The target is an arthropod L-dopachrome isomerase, with this sequence: MPVLTVNTNVPADRIPADFLETSSKIVADTLGKPISYVMVHIAAGQQMSFAGDRATPCANCTLSSIGCISASQNKKTSKAISDLLDSKLAIPSDRMYINFVDLQPCNVGFNGSTF

The starting binder is this nanobody (VHH): QVQLVESGGGLVQAGGSLRLSCAASGRTSDLLVMGWFRQAQGKEREFVATIDLSVDYRYYTNSVKGRFTISRDDATNTVYLQMNSLKPEDTAIYYCAAMLKGNIGPFNDPASYDYWGQGTQVTVSS

Backbone model:
Amino acid sequence: MPVLTVNTNVPADRIPADFLETSSKIVADTLGKPISYVMVHIAAGQQMSFAGDRATPCANCTLSSIGCISASQNKKTSKAISDLLDSKLAIPSDRMYINFVDLQPCNVGFNGSTF
Amino acid sequence: QVQLVESGGGLVQAGGSLRLSCAASGRTSDLLVMGWFRQAQGKEREFVATIDLSVDYRYYTNSVKGRFTISRDDATNTVYLQMNSLKPEDTAIYYCAAMLKGNIGPFNDPASYDYWGQGTQVTVSS
């Protein structure tokens, strides 16, 4: 249900073994969503640039959710995800974007149906 | 349908311990999350602790971290709240709650829960 997608130029061999687990917990705790509905996807080693710089770590992220997307919540979620990516992947907080997407239940397919 | 029955409340001195139980019956395989809320006199119902039943992942409100432990016994469909180092401010009616699979609401919002128990009083004297 909540889905965090991270695209980064950080090489795959620098992604901690527990990154997916750690990220899932942070998403669940920050949004107040059951962790069993959380998906995290990371695409490492990608060709990316930020401010014309292709070498310094950066990330293009999306957090989609059915609810828990609002001006005040997004500030908390942005802080949590930025701290995670900085501490675990050494991505500076000013070299990432997070796109927040509020989804309607009828626009999310799951288990052969929608929500 | 799911029915929830709490037990284990009572009067205890500050610093003491209580263990609350919530027995679930009915279509319990349809449950995603079970947990505990509390309501002190004159206050709104507030989140205490929940457990995600599929992965045994636990969530606590900050004021109870390190003092309360939520656990479960799948054989008896029972969730427990072990409350240690009790304080007078823990005095409240404690409610068991359950959320169905497919529910999209936050686990810390009472409005997200489909089933509720009757409540059990916990009173902590100084």

The site centres on the target's loop from Gly32 to Tyr37. It also takes in the preceding helix, including Lys25 and Asp29, and the loop residues Ile66, Cys68 and Phe115. Numbering is sequential along each chain and follows no antibody scheme. All structures and binding outcomes here are computed predictions, not assay measurements.

At the start, the binder's CDR1 rests on target Pro34 and Tyr37, CDR2 meets Ile35, Ser36 and the helix, and CDR3 runs along Gly32 and Lys33 while reaching Ile66, Cys68 and Phe115. Each design is made from, and compared with, the best one so far, which I call the parent.

The first design carries Tyr59Leu in CDR2, and in comparison to the parent it shows a large loss of predicted affinity. The tyrosine hydrogen-bonds to the backbone of target Ile35, whereas leucine has no polar group to offer and lies against target Asp29. The cost may come from losing that bond, losing the ring, or placing a greasy side chain beside a carboxylate.

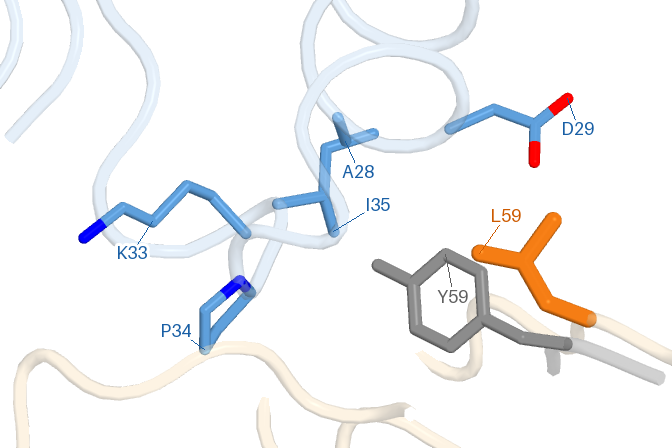
Tyr59Leu is shown with the old side chain in gray, the new one in orange, and target Ala28, Asp29, Lys33, Pro34 and Ile35 in blue. These views use one predicted model apiece and draw its polar contacts as dashes; the discussion ignores those that don't recur across predictions.

With Ser54Lys, also in CDR2, predicted binding is essentially unaffected. Serine only grazes target Ser36, while lysine packs against it, and binder Tyr57 gains packing with target Asp29. A flexible lysine at the rim probably stays mostly in water and adds little. The parent stays as it is.

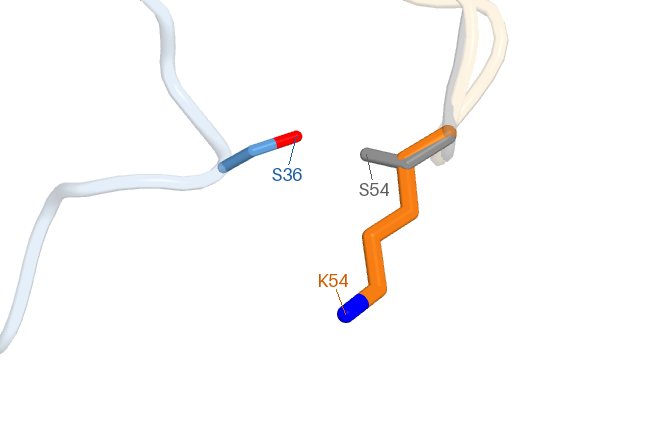
Ser54Lys is shown beside target Ser36.

Tyr57Val weakens modelled binding. This CDR2 tyrosine lies across target Lys25 and Ile35 and hydrogen-bonds to Asp29, and valine keeps only the Ile35 contact. Nearby, binder Tyr59 loses its bond to the target Ile35 backbone and settles against target Ala28. Valine seems too short to span the gap from loop to helix, and the swap is dropped.

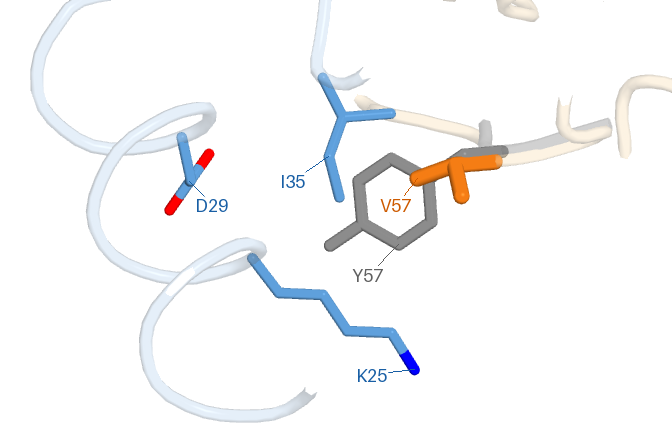
Tyr57Val is shown with target Lys25, Asp29 and Ile35.

Next to the parent, the design carrying Asp52Ser in CDR2 shows a steep fall in predicted affinity. The aspartate sits against target Ile35 and hydrogen-bonds to the backbone of Ile35 and Ser36, as well as to the Ser36 side chain. With serine, the binder cannot be placed reliably, so there are no new contacts to read. A carboxylate is well suited to gathering neighbouring backbone NH groups and a hydroxyl, which a short, neutral serine presumably cannot match. Asp52 stays.

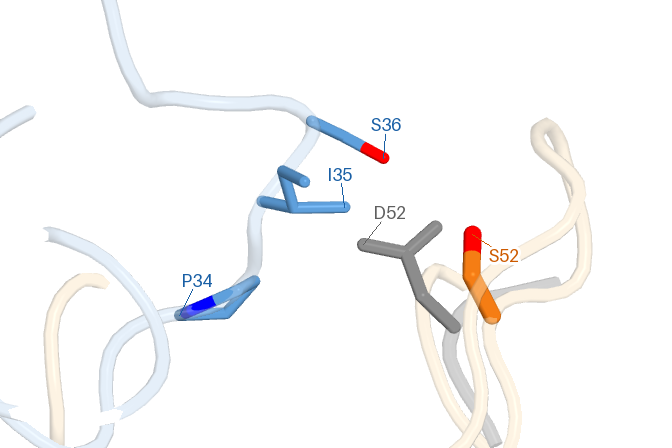
Asp52Ser is shown with target Pro34, Ile35 and Ser36.

As for Ile104Thr in CDR3, computed binding improves. Both residues hydrogen-bond through their backbone to target Lys33 and pack against target Ile66 and Phe115, although threonine gives up a contact with target Pro105. The contacts alone don't explain the gain. One possibility is that threonine keeps the branched shape while being smaller and more polar, which could suit a spot with a lysine beside its hydrophobic residues. This design becomes the parent.

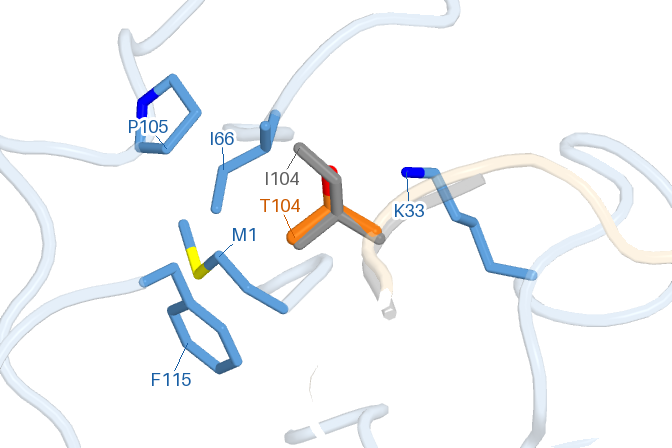
Ile104Thr is shown among target Met1, Lys33, Ile66, Pro105 and Phe115.

Leu32Ile in CDR1 and Tyr59Lys in CDR2 together weaken predicted binding. Binder residue 32 keeps target Tyr37 but trades Pro34 for Ser36. Lys59 forms a salt bridge with target Asp29 in place of the tyrosine's bond to the Ile35 backbone. Elsewhere, binder Ser54 loses a hydrogen bond to target Ser36, and binder Pro106 and Phe107 come away from target Cys68 and Pro34, respectively. Neither swap can be blamed alone, but the salt bridge apparently fails to cover the losses, and neither is kept.

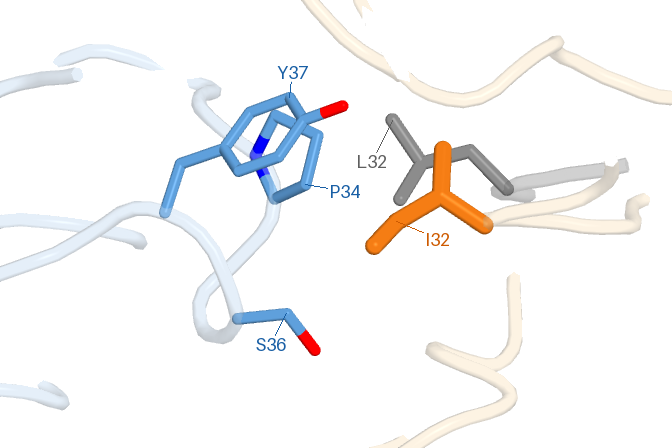
Leu32Ile is shown with target Pro34, Ser36 and Tyr37.

Compared with the parent, the binder carrying Pro106Arg in CDR3 shows a gain in predicted affinity. Arginine rests on target Gly32 and Cys68 just as proline does, with no salt bridge, and binder Phe107 loses its contact with target Pro34. Nothing in those contacts accounts for the result, though a flexible, water-friendly side chain may sit more easily here than a rigid ring. Arg106 joins Thr104 in the parent.

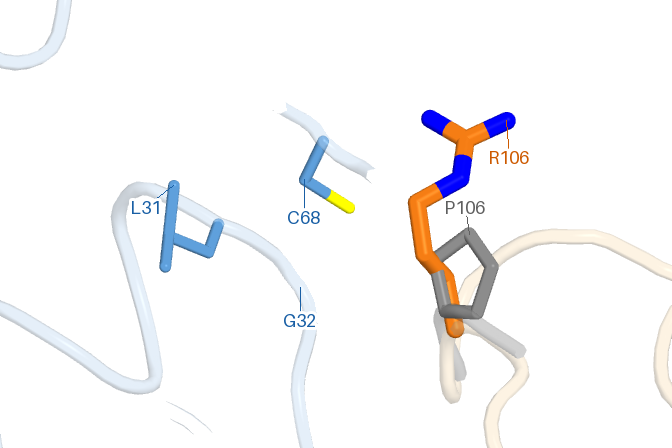
Pro106Arg is shown with target Leu31, Gly32 and Cys68.

With Thr104Glu, modelled binding suffers. Glutamate retains the threonine's contacts and adds packing against target Met1 and Tyr37, a hydrogen bond to the Met1 backbone and a salt bridge with target Lys33. Binder Tyr57 also gains packing with target Asp29. The interface looks richer, but tucking a carboxylate among largely hydrophobic residues means stripping water from it. That cost, or simple crowding, probably outweighs the additions, so Thr104 stays.

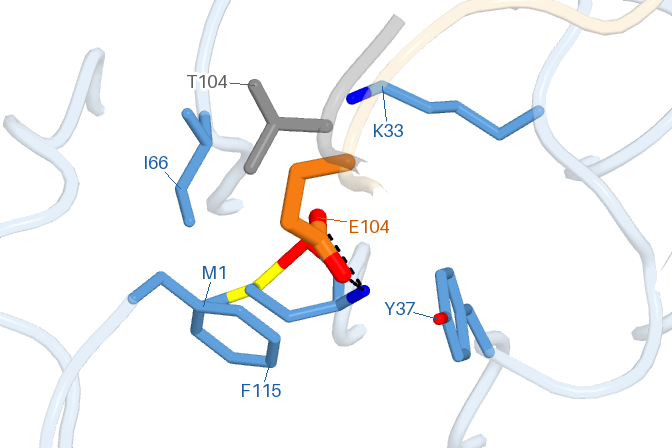
Thr104Glu is shown among target Met1, Lys33, Tyr37, Ile66 and Phe115.

Asp52Lys combined with Arg106Asp sharply weakens predicted binding. No trustworthy arrangement of the complex emerges, so the new contacts are unknown. Both swaps reverse a charge, and their effects can't be separated. Still, lysine cannot accept the hydrogen bonds that Asp52 takes from target Ile35 and Ser36, and the Asp52Ser result makes that position a plausible cause. The parent is unchanged.

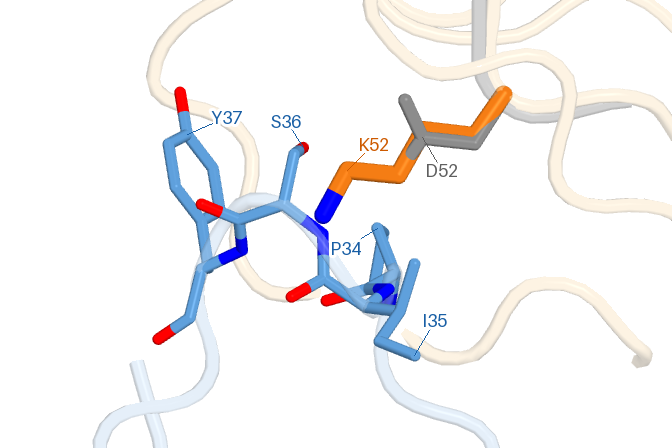
Asp52Lys is shown with the variant laid onto the parent's pose, beside target Pro34, Ile35, Ser36 and Tyr37.

Relative to the parent, the design with Thr104Ile and Arg106Tyr shows a loss of computed affinity. Ile104 keeps the threonine's contacts and also touches target Met1. Tyr106 keeps target Gly32 and Cys68, adds Lys33 and hydrogen-bonds to the Cys68 backbone. The extra contacts don't explain a loss. Undoing the earlier Ile104Thr swap probably contributes, but the tyrosine's share is unknown, and both swaps are dropped.

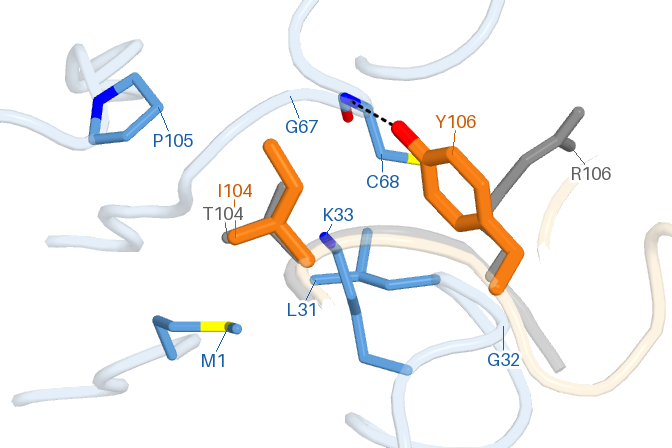
Thr104Ile and Arg106Tyr are shown with target residues including Met1, Gly32, Lys33, Cys68 and Pro105.

When Asn103Leu and Thr104Gln are made together in CDR3, predicted binding suffers. Binder residue 103 only brushes target Tyr37, before and after. Gln104 keeps the threonine's contacts and extends to target Met1 and Tyr37, while binder Asp52 loses its bond to the target Ile35 backbone. A change in CDR3 thus seems able to disturb CDR2, though this pair doesn't show which swap is responsible. Neither is carried forward.

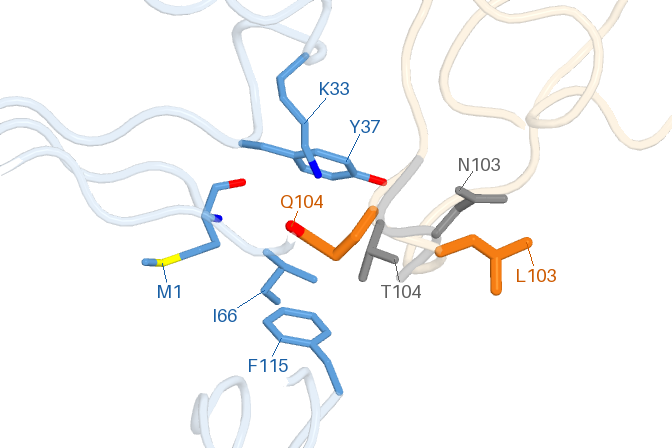
Thr104Gln and Asn103Leu are shown with target Met1, Lys33, Tyr37, Ile66 and Phe115.

Asn103Leu on its own greatly weakens modelled binding. Where asparagine hardly meets target Tyr37, leucine packs against target Met1, Tyr37, Ile66 and Phe115 and bonds through its backbone to Lys33, much as binder residue 104 does in the parent. Binder Arg106 gains a bond to the target Leu31 backbone, and Asp52 again loses its bond to the target Ile35 backbone. My reading is that leucine seeks out the hydrophobic patch and pulls CDR3 out of register. It doesn't move there alongside Gln104, which may be why that pair fares less badly. Asn103 stays.

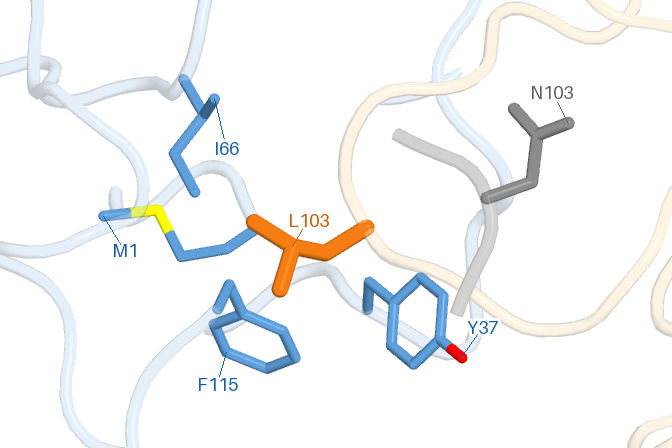
Asn103Leu is shown with the parent laid onto the new pose, near target Met1, Tyr37, Ile66 and Phe115.

Against the parent, the binder carrying Met34Val in CDR1 and Ser54Pro in CDR2 shows a gain in predicted affinity. Binder residue 34 makes no lasting target contact in either form, and residue 54 still only skims target Ser36. The differences lie with their neighbours: binder Asp52 now packs against target Ser36, and binder Val55 against Ile35 and Ser36. Proline may stiffen the CDR2 turn, or valine may adjust the packing beneath the loops, but neither is tested alone. Binder Tyr59 also loses its bond to the target Ile35 backbone, which suggests that this bond is not the whole story behind Tyr59Leu. Both swaps enter the parent.

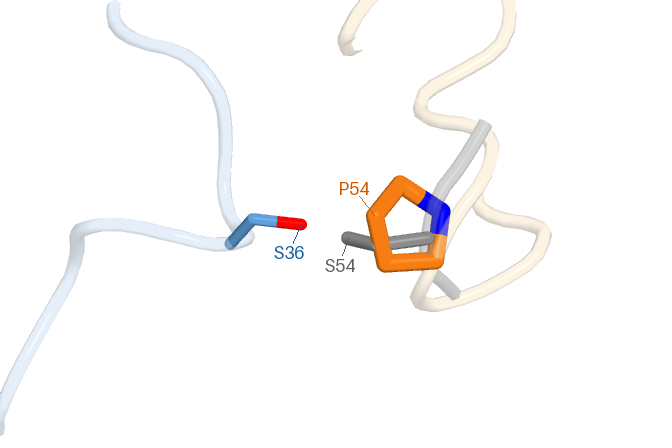
Ser54Pro is shown beside target Ser36.

In the case of Arg106Trp, computed binding suffers. Tryptophan keeps the arginine's contacts with target Gly32 and Cys68 and adds Lys33, so no lost contact explains the drop. As with proline, a rigid, uncharged ring may suit this spot less well than a flexible, charged chain. Arg106 is retained.

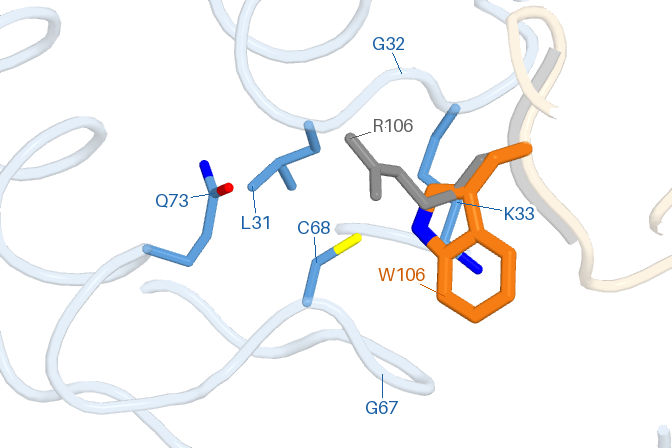
Arg106Trp is shown with target Leu31, Gly32, Lys33, Gly67, Cys68 and Gln73.

Asp52Leu severely weakens predicted binding. The aspartate both packs against and hydrogen-bonds to target Ile35 and Ser36, while the leucine variant finds no dependable position on the target. Leucine has a similar branched outline but no hydrogen-bond acceptors in its side chain, so the carboxylate's chemistry appears to matter more than filling the space. The swap is dropped.

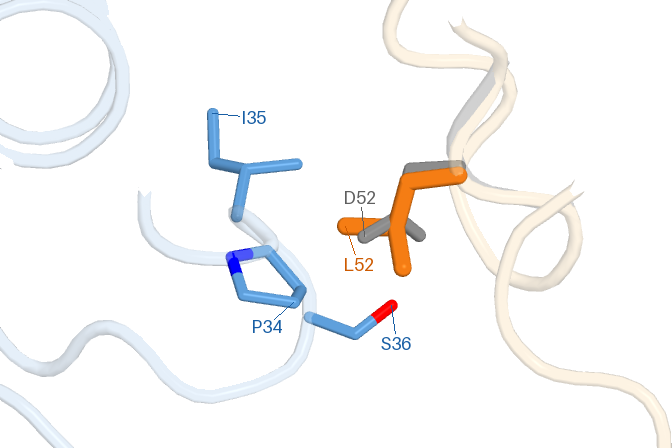
Asp52Leu is shown with the variant laid onto the parent's pose, beside target Pro34, Ile35 and Ser36.

The best design overall carries Met34Val, Ser54Pro, Ile104Thr and Pro106Arg. It is predicted to bind far better than the starting nanobody, and its interface is modelled with confidence.

Its sequence is: QVQLVESGGGLVQAGGSLRLSCAASGRTSDLLVVGWFRQAQGKEREFVATIDLPVDYRYYTNSVKGRFTISRDDATNTVYLQMNSLKPEDTAIYYCAAMLKGNTGRFNDPASYDYWGQGTQVTVSS

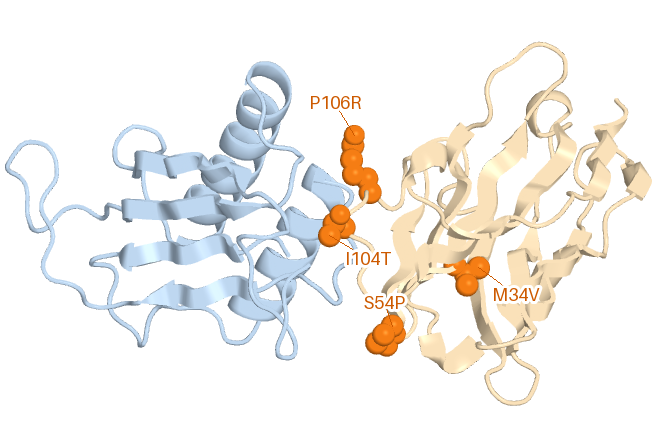
The whole final complex is shown with the target in pale blue, the binder in pale orange and the side chains that differ from the start as orange spheres.

For this target, the predictions favor above all an aspartate at binder position 52, hydrogen-bonded to target Ile35 and Ser36. Every design that replaces it loses a reliable binding mode. They also favor tyrosines at 57 and 59, which reach the target helix around Asp29, over shorter aliphatic residues. Val34 and Pro54 are favored as a pair, and come with closer packing of binder Asp52 and Val55 on the target loop.

In CDR3, the predictions favor a small, polar threonine at 104 against target Ile66 and Phe115, and a flexible arginine at 106 over target Gly32 and Cys68. The remaining contacts come from binder Leu32 and Val33 on target Pro34, and from the backbones of binder Gly102 and Phe107, which bond to target Tyr37 and Gly32, respectively. None of those positions is varied alone, so their preferences remain open.

The things to avoid, going by the predictions, are leucine at 103, a long acidic side chain at 104 and a bulky aromatic at 106. Each of them adds contacts with the target and still lowers predicted affinity.